# Designing a minibinder against a RelE/StbE family toxin

The target was a bacterial type II toxin-antitoxin system mRNA interferase toxin of the RelE/StbE family.

Target sequence: MVNYKVLIKNSAEKELRFLPGMDLKRVVKRLARLSINPRPVGSEKLSGQNHYRIRQGNWRIIYSVNEQRKEVAIFRIGHRREVYRND

Starting binder: SPLEALAALVKRAGPVLEGADPSSEDAERLMERLRGDFERGVVSMFKNHDKYSPGELFEALRLLAKFQRVYFRFRRKREEAKRRARAAQ

The predicted pose of the binder on its target:
């Protein structure tokens, strides 16, 4: 059952323009699963922030979870080299 | 099509945001209906993602982000208007 609303932050929307088609389908599938379980096996909490990272192929999805509002906010969808740089 | 329905909902939300009175109960009711319809449509596409091309899924994500910007700006305008009304009384 779907429990969390997925929010696409402006920063992540800009990055979506550059995802190859197959990677985009995989990202959408991952987002659908995050709406059910926002802390799946393989998710990593990033130190110093209430953010999480999860891998999807060569891509990383950086997100936060708001339990009070039942929201998953997607901040970054970046290639692993670019996400590794951290803005 | 599902994308045409989502696009139509975004198109309807713009005028509600730009309307004369964001504190109107009619404006709130309409915006919340548009949000509910939009949310149901996008969730359906996400659950059935294998039925759609990558281009269609990309467009759905773009429309989601656009609708969310309009919706949350509407919410901010409404809260500001309500604060101004309270301060005037």
């Amino acid at each position: 059952m779907v429990n969390y609303k997925v929010l696409i932050k402006n920063s992540a929307e800009k990055e979506l323009r550059f995802l190859p088609g197959m990677d985009l389908k995989r990202v959408v599938k991952r987002l659908a699963r995050l709406s059910i379980n926002p802390r799946p096996v393989g998710s990593e909490k990033l130190s110093g922030q209430n953010h999480y990272r999860i891998r999807q192929g060569n891509w990383r999805i950086i997100y936060s979870v708001n339990e009070q509002r039942k929201e998953v906010a997607i901040f970054r969808i970046g290639h692993r080299r670019e996400v590794y740089r951290n803005d | 099509s599902p994308l045409e329905a989502l696009a139509a909902l975004v198109k309807r939300a713009g005028p509600v945001l730009e309307g004369a009175d964001p504190s109107s109960e009619d404006a709130e009711r309409l915006m919340e209906r548009l949000r509910g319809d939009f949310e149901r449509g996008v969730v359906s596409m996400f659950k059935n993602h294998d039925k759609y091309s990558p281009g269609e899924l990309f467009e759905a994500l773009r429309l989601l982000a656009k609708f969310q910007r309009v919706y949350f700006r509407f919410r901010r305008k409404r809260e500001e208007a309500k604060r101004r009304a309270r301060a005037a009384q």

None of these binders was made or assayed, so every structure and outcome described is a computed prediction.

## 1. E39→R and K47→R

Swapping E39→R and K47→R in the binder's second helix ranked lower than the starting design, the initial baseline. E39 had rested against target K5, and K47 against target V2. The variant could not be placed reliably on the target, so repulsion between the new R39 and target K5 was only a possible cause.

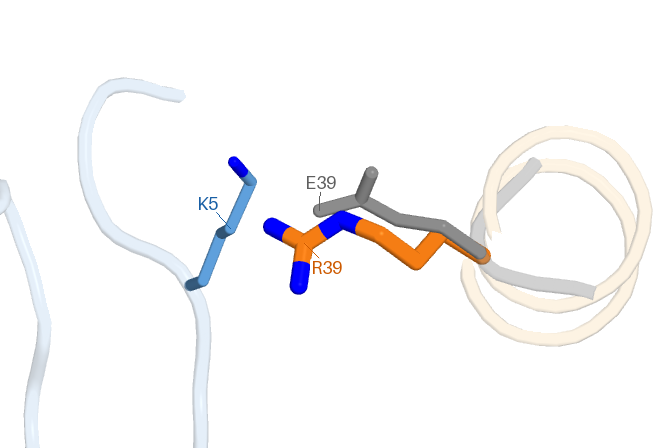
E39→R overlaid on the baseline pose near target K5, with the old side chain gray, the new one orange and the target blue. These views use one predicted model apiece and draw its polar contacts as dashes; the discussion ignores those that don't recur across predictions.

## 2. F58→I and R69→Q

With F58→I and R69→Q in its third helix, the binder underperformed in silico. F58 had covered target L16, R17 and L24, while binder R69 had formed a salt bridge with target E13. No dependable binding mode emerged, perhaps because isoleucine offers less surface or because glutamine lacks the charge.

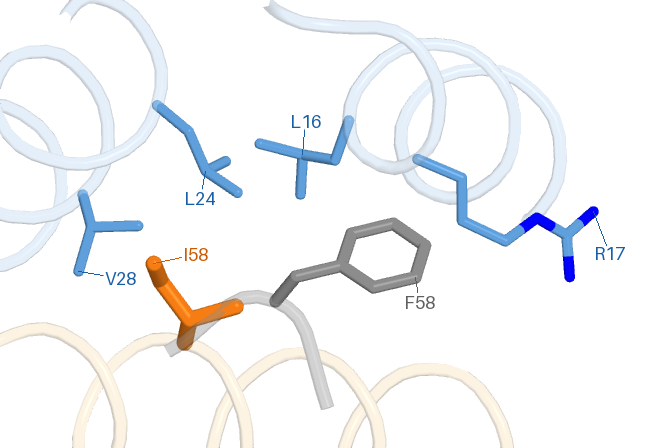
F58→I beside target L16, R17, L24 and V28.

## 3. F46→V and L61→V

The pair F46→V and L61→V was expected to hurt. Both original residues had touched target V28, and L61 had also reached target L16. Short valines may have left this hydrophobic patch poorly covered, although the modelled complex was too uncertain to show it.

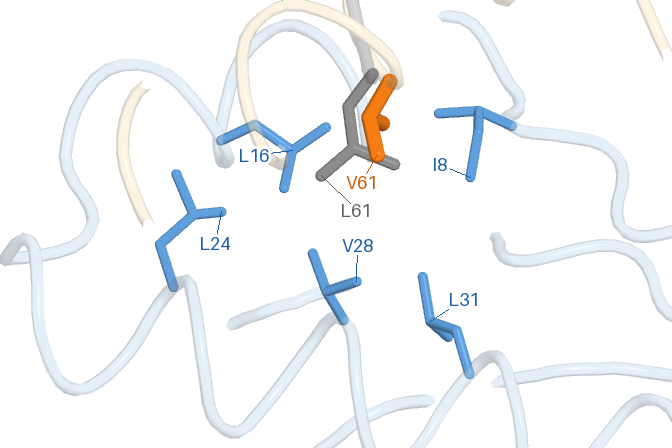
L61→V overlaid on the baseline pose among target I8, L16, L24, V28 and L31.

## 4. F46→Y and Y52→W

A variant carrying F46→Y and Y52→W came out behind in the prediction. F46 had leaned on target V28, and the loop residue Y52 had hydrogen-bonded to target K25 through its own backbone. Both swaps kept an aromatic ring, yet the binder's placement became doubtful. The contacts did not explain why.

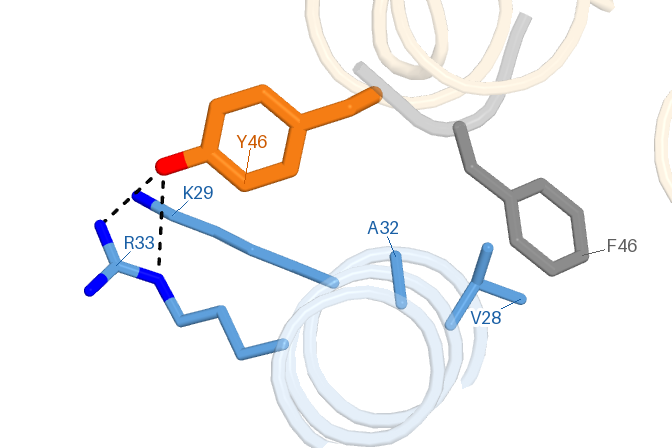
F46→Y near target V28, K29, A32 and R33.

## 5. F58→W and L61→K

Combining F58→W with L61→K was inferior by the score. Between them, the old side chains had contacted target L16, R17, L24 and V28; the new ones could not be located with confidence. Burying a lysine's charge among hydrocarbon groups is usually costly, but the bulkier tryptophan could also have been responsible.

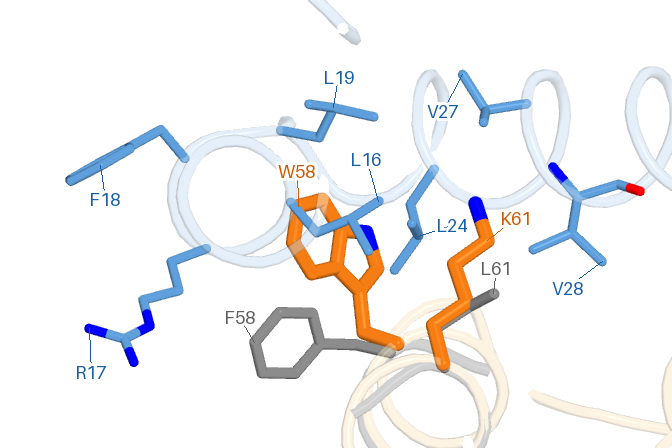
F58→W and L61→K overlaid on the baseline pose, with target residues including L16, R17, L24 and V28.

## 6. Y52→H and P54→D

The swaps Y52→H and P54→D ranked lower than the baseline. P54, near the start of the third helix, had sat against target G21 and K25, beside the backbone hydrogen bond from binder Y52. Losing the rigid proline may have loosened this corner, but there was no trustworthy arrangement to inspect.

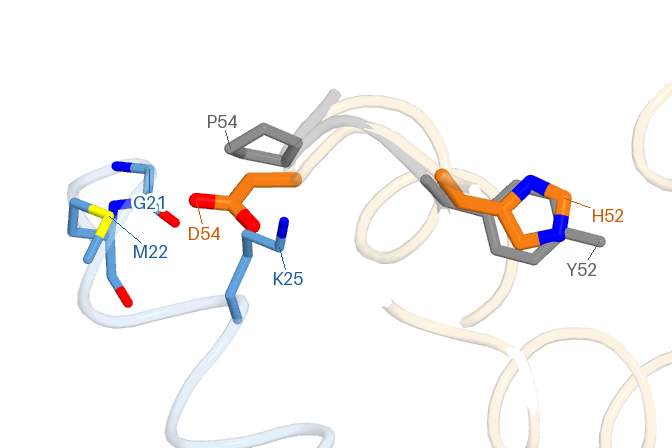
P54→D and Y52→H overlaid on the baseline pose near target G21, M22 and K25.

## 7. D50→E, P54→H and A65→W

Together, D50→E, P54→H and A65→W underperformed in silico. D50 had only grazed target K25, P54 had met target G21 and K25, and A65 had lain against target E13. All three side chains grew, so crowding was plausible, though the binding geometry remained unresolved.

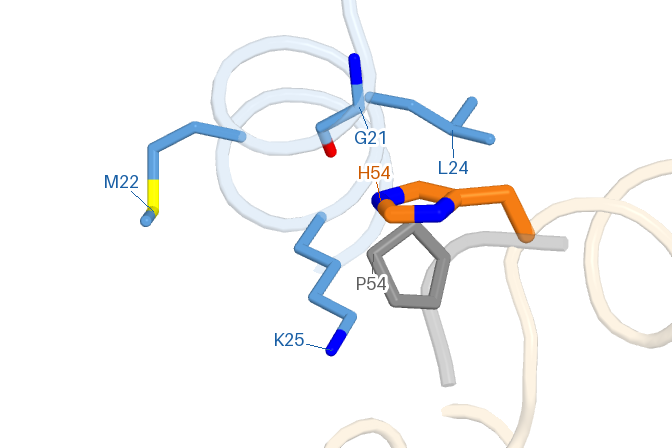
P54→H beside target G21, M22, L24 and K25.

## 8. R35→W and L57→Q

The prediction put R35→W with L57→Q behind the baseline. Replacing R35 removed a positive charge near target K5, which might have eased repulsion. However, L57 had nestled against target K25 and V28, where polar glutamine was probably a poorer match. The model gave no convincing complex.

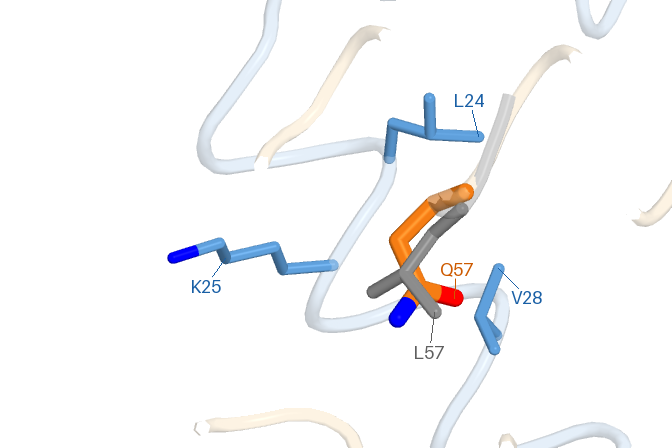
L57→Q beside target L24, K25 and V28.

## 9. E39→A, V43→R and A65→K

The triple swap E39→A, V43→R and A65→K was expected to hurt. The original residues had contacted target K5, V2 (faintly) and E13, respectively. Lysine could in principle pair with that glutamate, but the variant's position was too uncertain to reveal any such bond.

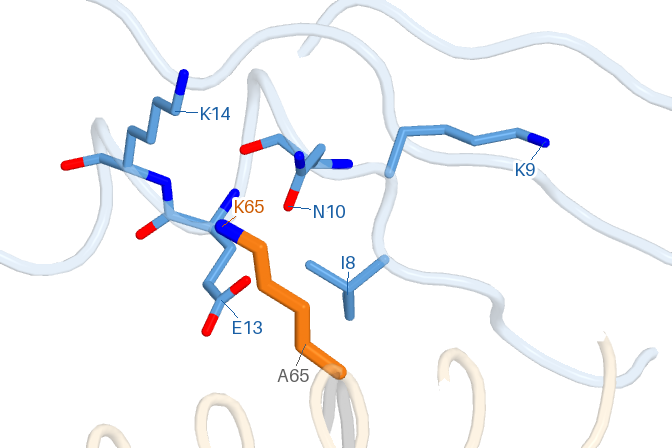
A65→K overlaid on the baseline pose near target I8, K9, N10, E13 and K14.

## 10. P54→D and A65→R

By the score, P54→D with A65→R was inferior. The proline's contacts with target G21 and K25, and the alanine's with target E13, gave way to an ill-defined interface. Every variant replacing P54 had ranked lower, which suggested a role for proline, though none changed it alone.

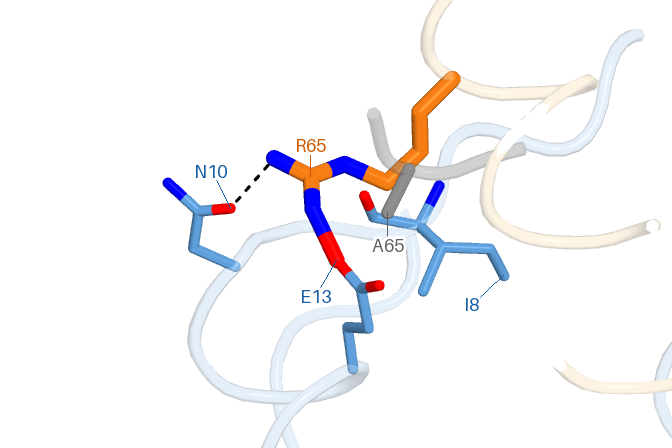
A65→R beside target I8, N10 and E13.

## 11. E39→N, K47→E and A65→R

Together, E39→N, K47→E and A65→R outperformed the baseline in silico by a wide margin, and this variant became the new baseline.

Binder N39 kept the contact with target K5 and added hydrogen bonds to the backbone of target Y4 and V6. An amide both donates and accepts hydrogen bonds, which suits an exposed strand edge. Position 47, formerly against target V2, now formed a salt bridge with target R33. Where alanine had simply touched target E13, binder R65 made a salt bridge with it and hydrogen-bonded to target N10 and the backbone of I8.

Elsewhere, binder R35 gained a salt bridge with target E71, while binder L57 and L61 lost contact with target V28, and binder Q68 lost its bond to the backbone of target V6. No single swap could take the credit. A65→R had ranked lower alongside P54→D, so its companions evidently mattered.

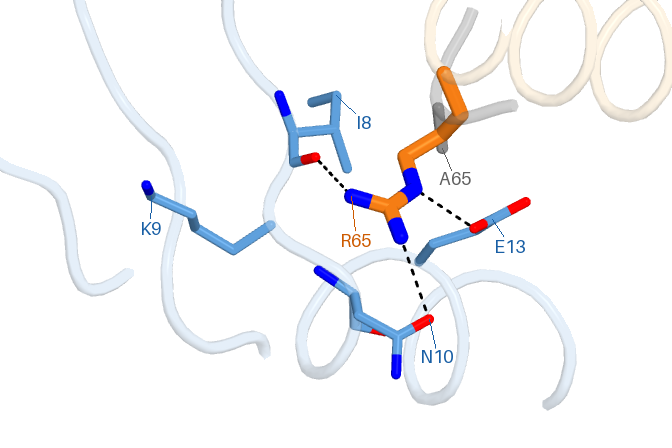
A65→R among target I8, K9, N10 and E13.

## 12. H49→S and R62→K

Adding H49→S and R62→K ranked higher, and both swaps were carried into the baseline. H49 had lain against target K25 and K29; serine stayed by K25 and hydrogen-bonded to its backbone. Binder D50 gained a salt bridge with target K29, possibly because the smaller neighbour left room. Binder L57 regained target V28, while binder F58 lost target L16. Position 62 only brushed target E13 and R17 before and after, making serine the likelier contributor, though it was not tried alone.

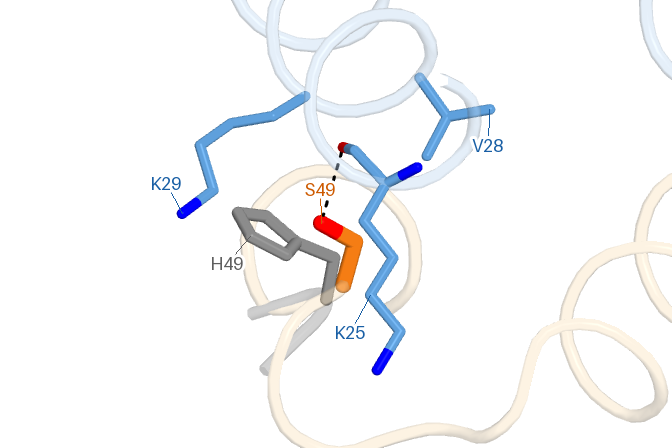
H49→S beside target K25, V28 and K29.

## 13. L57→Q and R65→N

The pair L57→Q and R65→N came out far behind in the prediction. L57 had fitted against target L24, K25 and V28, and R65 had bonded to target I8, N10 and E13. No reliable placement remained. Glutamine probably suited the hydrophobic patch poorly, and asparagine lacked arginine's reach and charge.

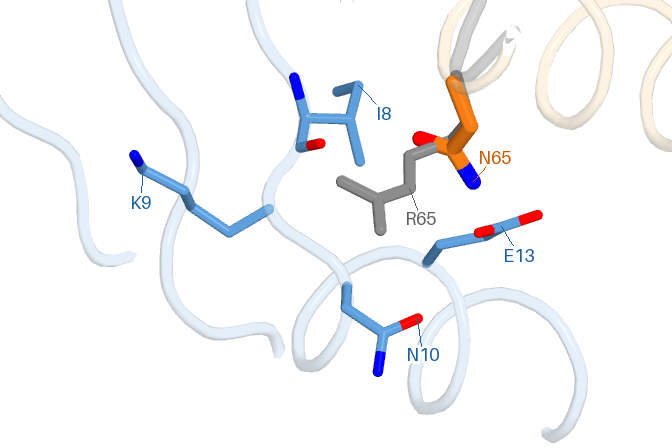
R65→N overlaid on the baseline pose near target I8, K9, N10 and E13.

## 14. S49→M and R65→I

With S49→M and R65→I, the binder was far inferior by the score. M49 touched target K25 and K29, bonding to K25 through its own backbone in place of serine's hydrogen bond. I65 met target V6 and I8 but made none of arginine's polar bonds, a plausible cause of the drop. The whole binder shifted: its F46 gained target K29 and A32, while its R35 lost packing against target K5 and E71.

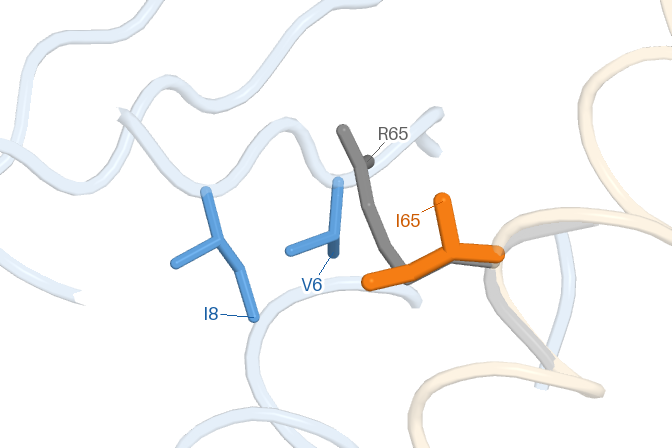
R65→I near target V6 and I8, with the old binder overlaid on the new pose.

## 15. L61→I and R75→Y

The swaps L61→I and R75→Y ranked about level with the baseline, which was kept. I61 retained target L16 and added I8. Y75 replaced a like-charge encounter with target R69 with a hydrogen bond and close contact. Binder F58 gained target E13 and L16, but both it and binder L57 lost target L24, so gains and losses may have cancelled.

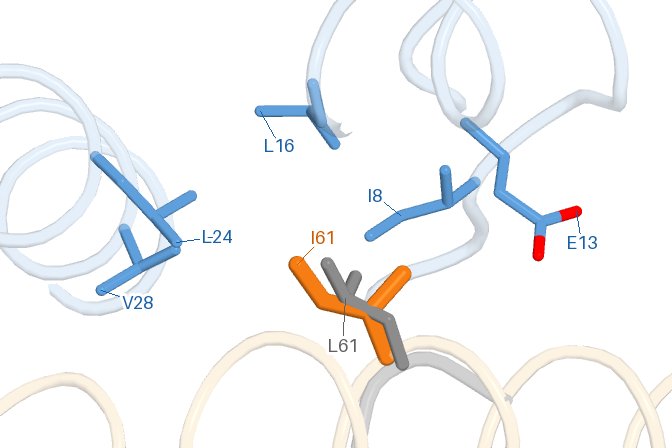
L61→I among target I8, E13, L16, L24 and V28.

## 16. L61→F, K62→R and R65→E

A variant with L61→F, K62→R and R65→E underperformed in silico. F61 reached beyond target L16 to I8, V28 and L31, while position 62 went from marginal contact to nothing consistent. E65 lost arginine's bonds and put a negative charge near target E13, which probably outweighed any benefit from the broader hydrophobic contact.

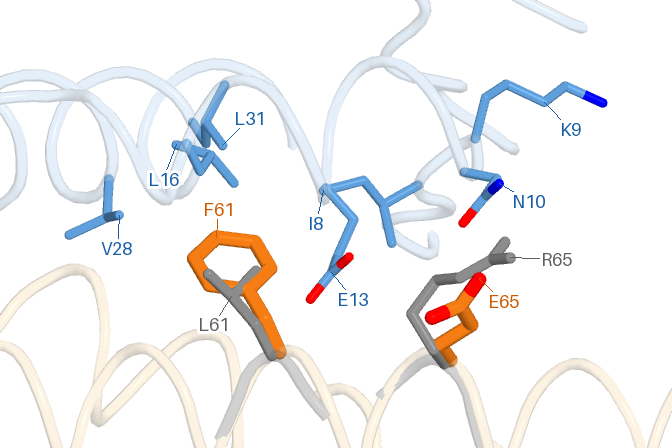
L61→F and R65→E with target residues including I8, E13, L16, V28 and L31.

## 17. E47→K and R65→V

Swapping E47→K and R65→V was expected to hurt greatly. The changes removed the salt-bridge partners of target R33 and E13, and valine's side chain could not hydrogen-bond to target I8 or N10. Lysine may also have repelled target R33, although the prediction yielded no credible arrangement in which to check.

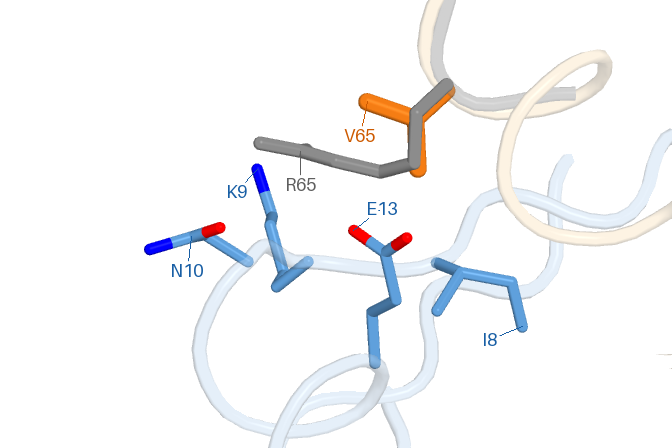
R65→V overlaid on the baseline pose near target I8, K9, N10 and E13.

## What the target wants from a binder

The best design was variant 12, which ranked far higher than the start and carried E39→N, K47→E, H49→S, R62→K and A65→R.

Final binder: SPLEALAALVKRAGPVLEGADPSSEDAERLMERLRGDFNRGVVSMFENSDKYSPGELFEALKLLRKFQRVYFRFRRKREEAKRRARAAQ

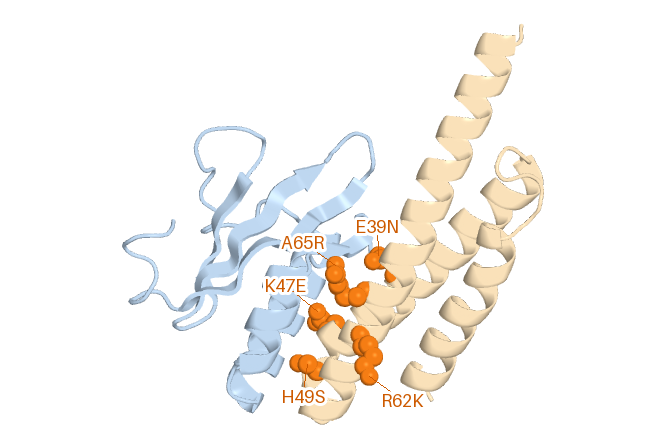
The final complex, with the target pale blue, the binder pale orange and side chains that differ from the start as orange spheres.

The predictions favored a hydrophobic centre surrounded by well-matched polar groups. At the centre, binder F46, L57, F58 and L61 covered target L16, L24 and V28, while binder L64 and F72 met target I8 and L7. Position 61 appeared to tolerate isoleucine.

Around it, they favored arginine at binder position 65 for target E13, N10 and the I8 backbone; amides at 39 and 68 for the target's strand backbone; acids at 47 and 50 for target R33 and K29; a small hydrogen-bonding residue at 49 for target K25; and arginine at 35 for target E71. These preferences were inferred from contacts and combined swaps, so individual contributions remained uncertain.

The predictions disfavored every combination that replaced binder R65, P54, F46 or F58, made position 57 polar, or put valine or lysine at 61. They also argued against placing an acid beside target E13 or a base opposite target R33.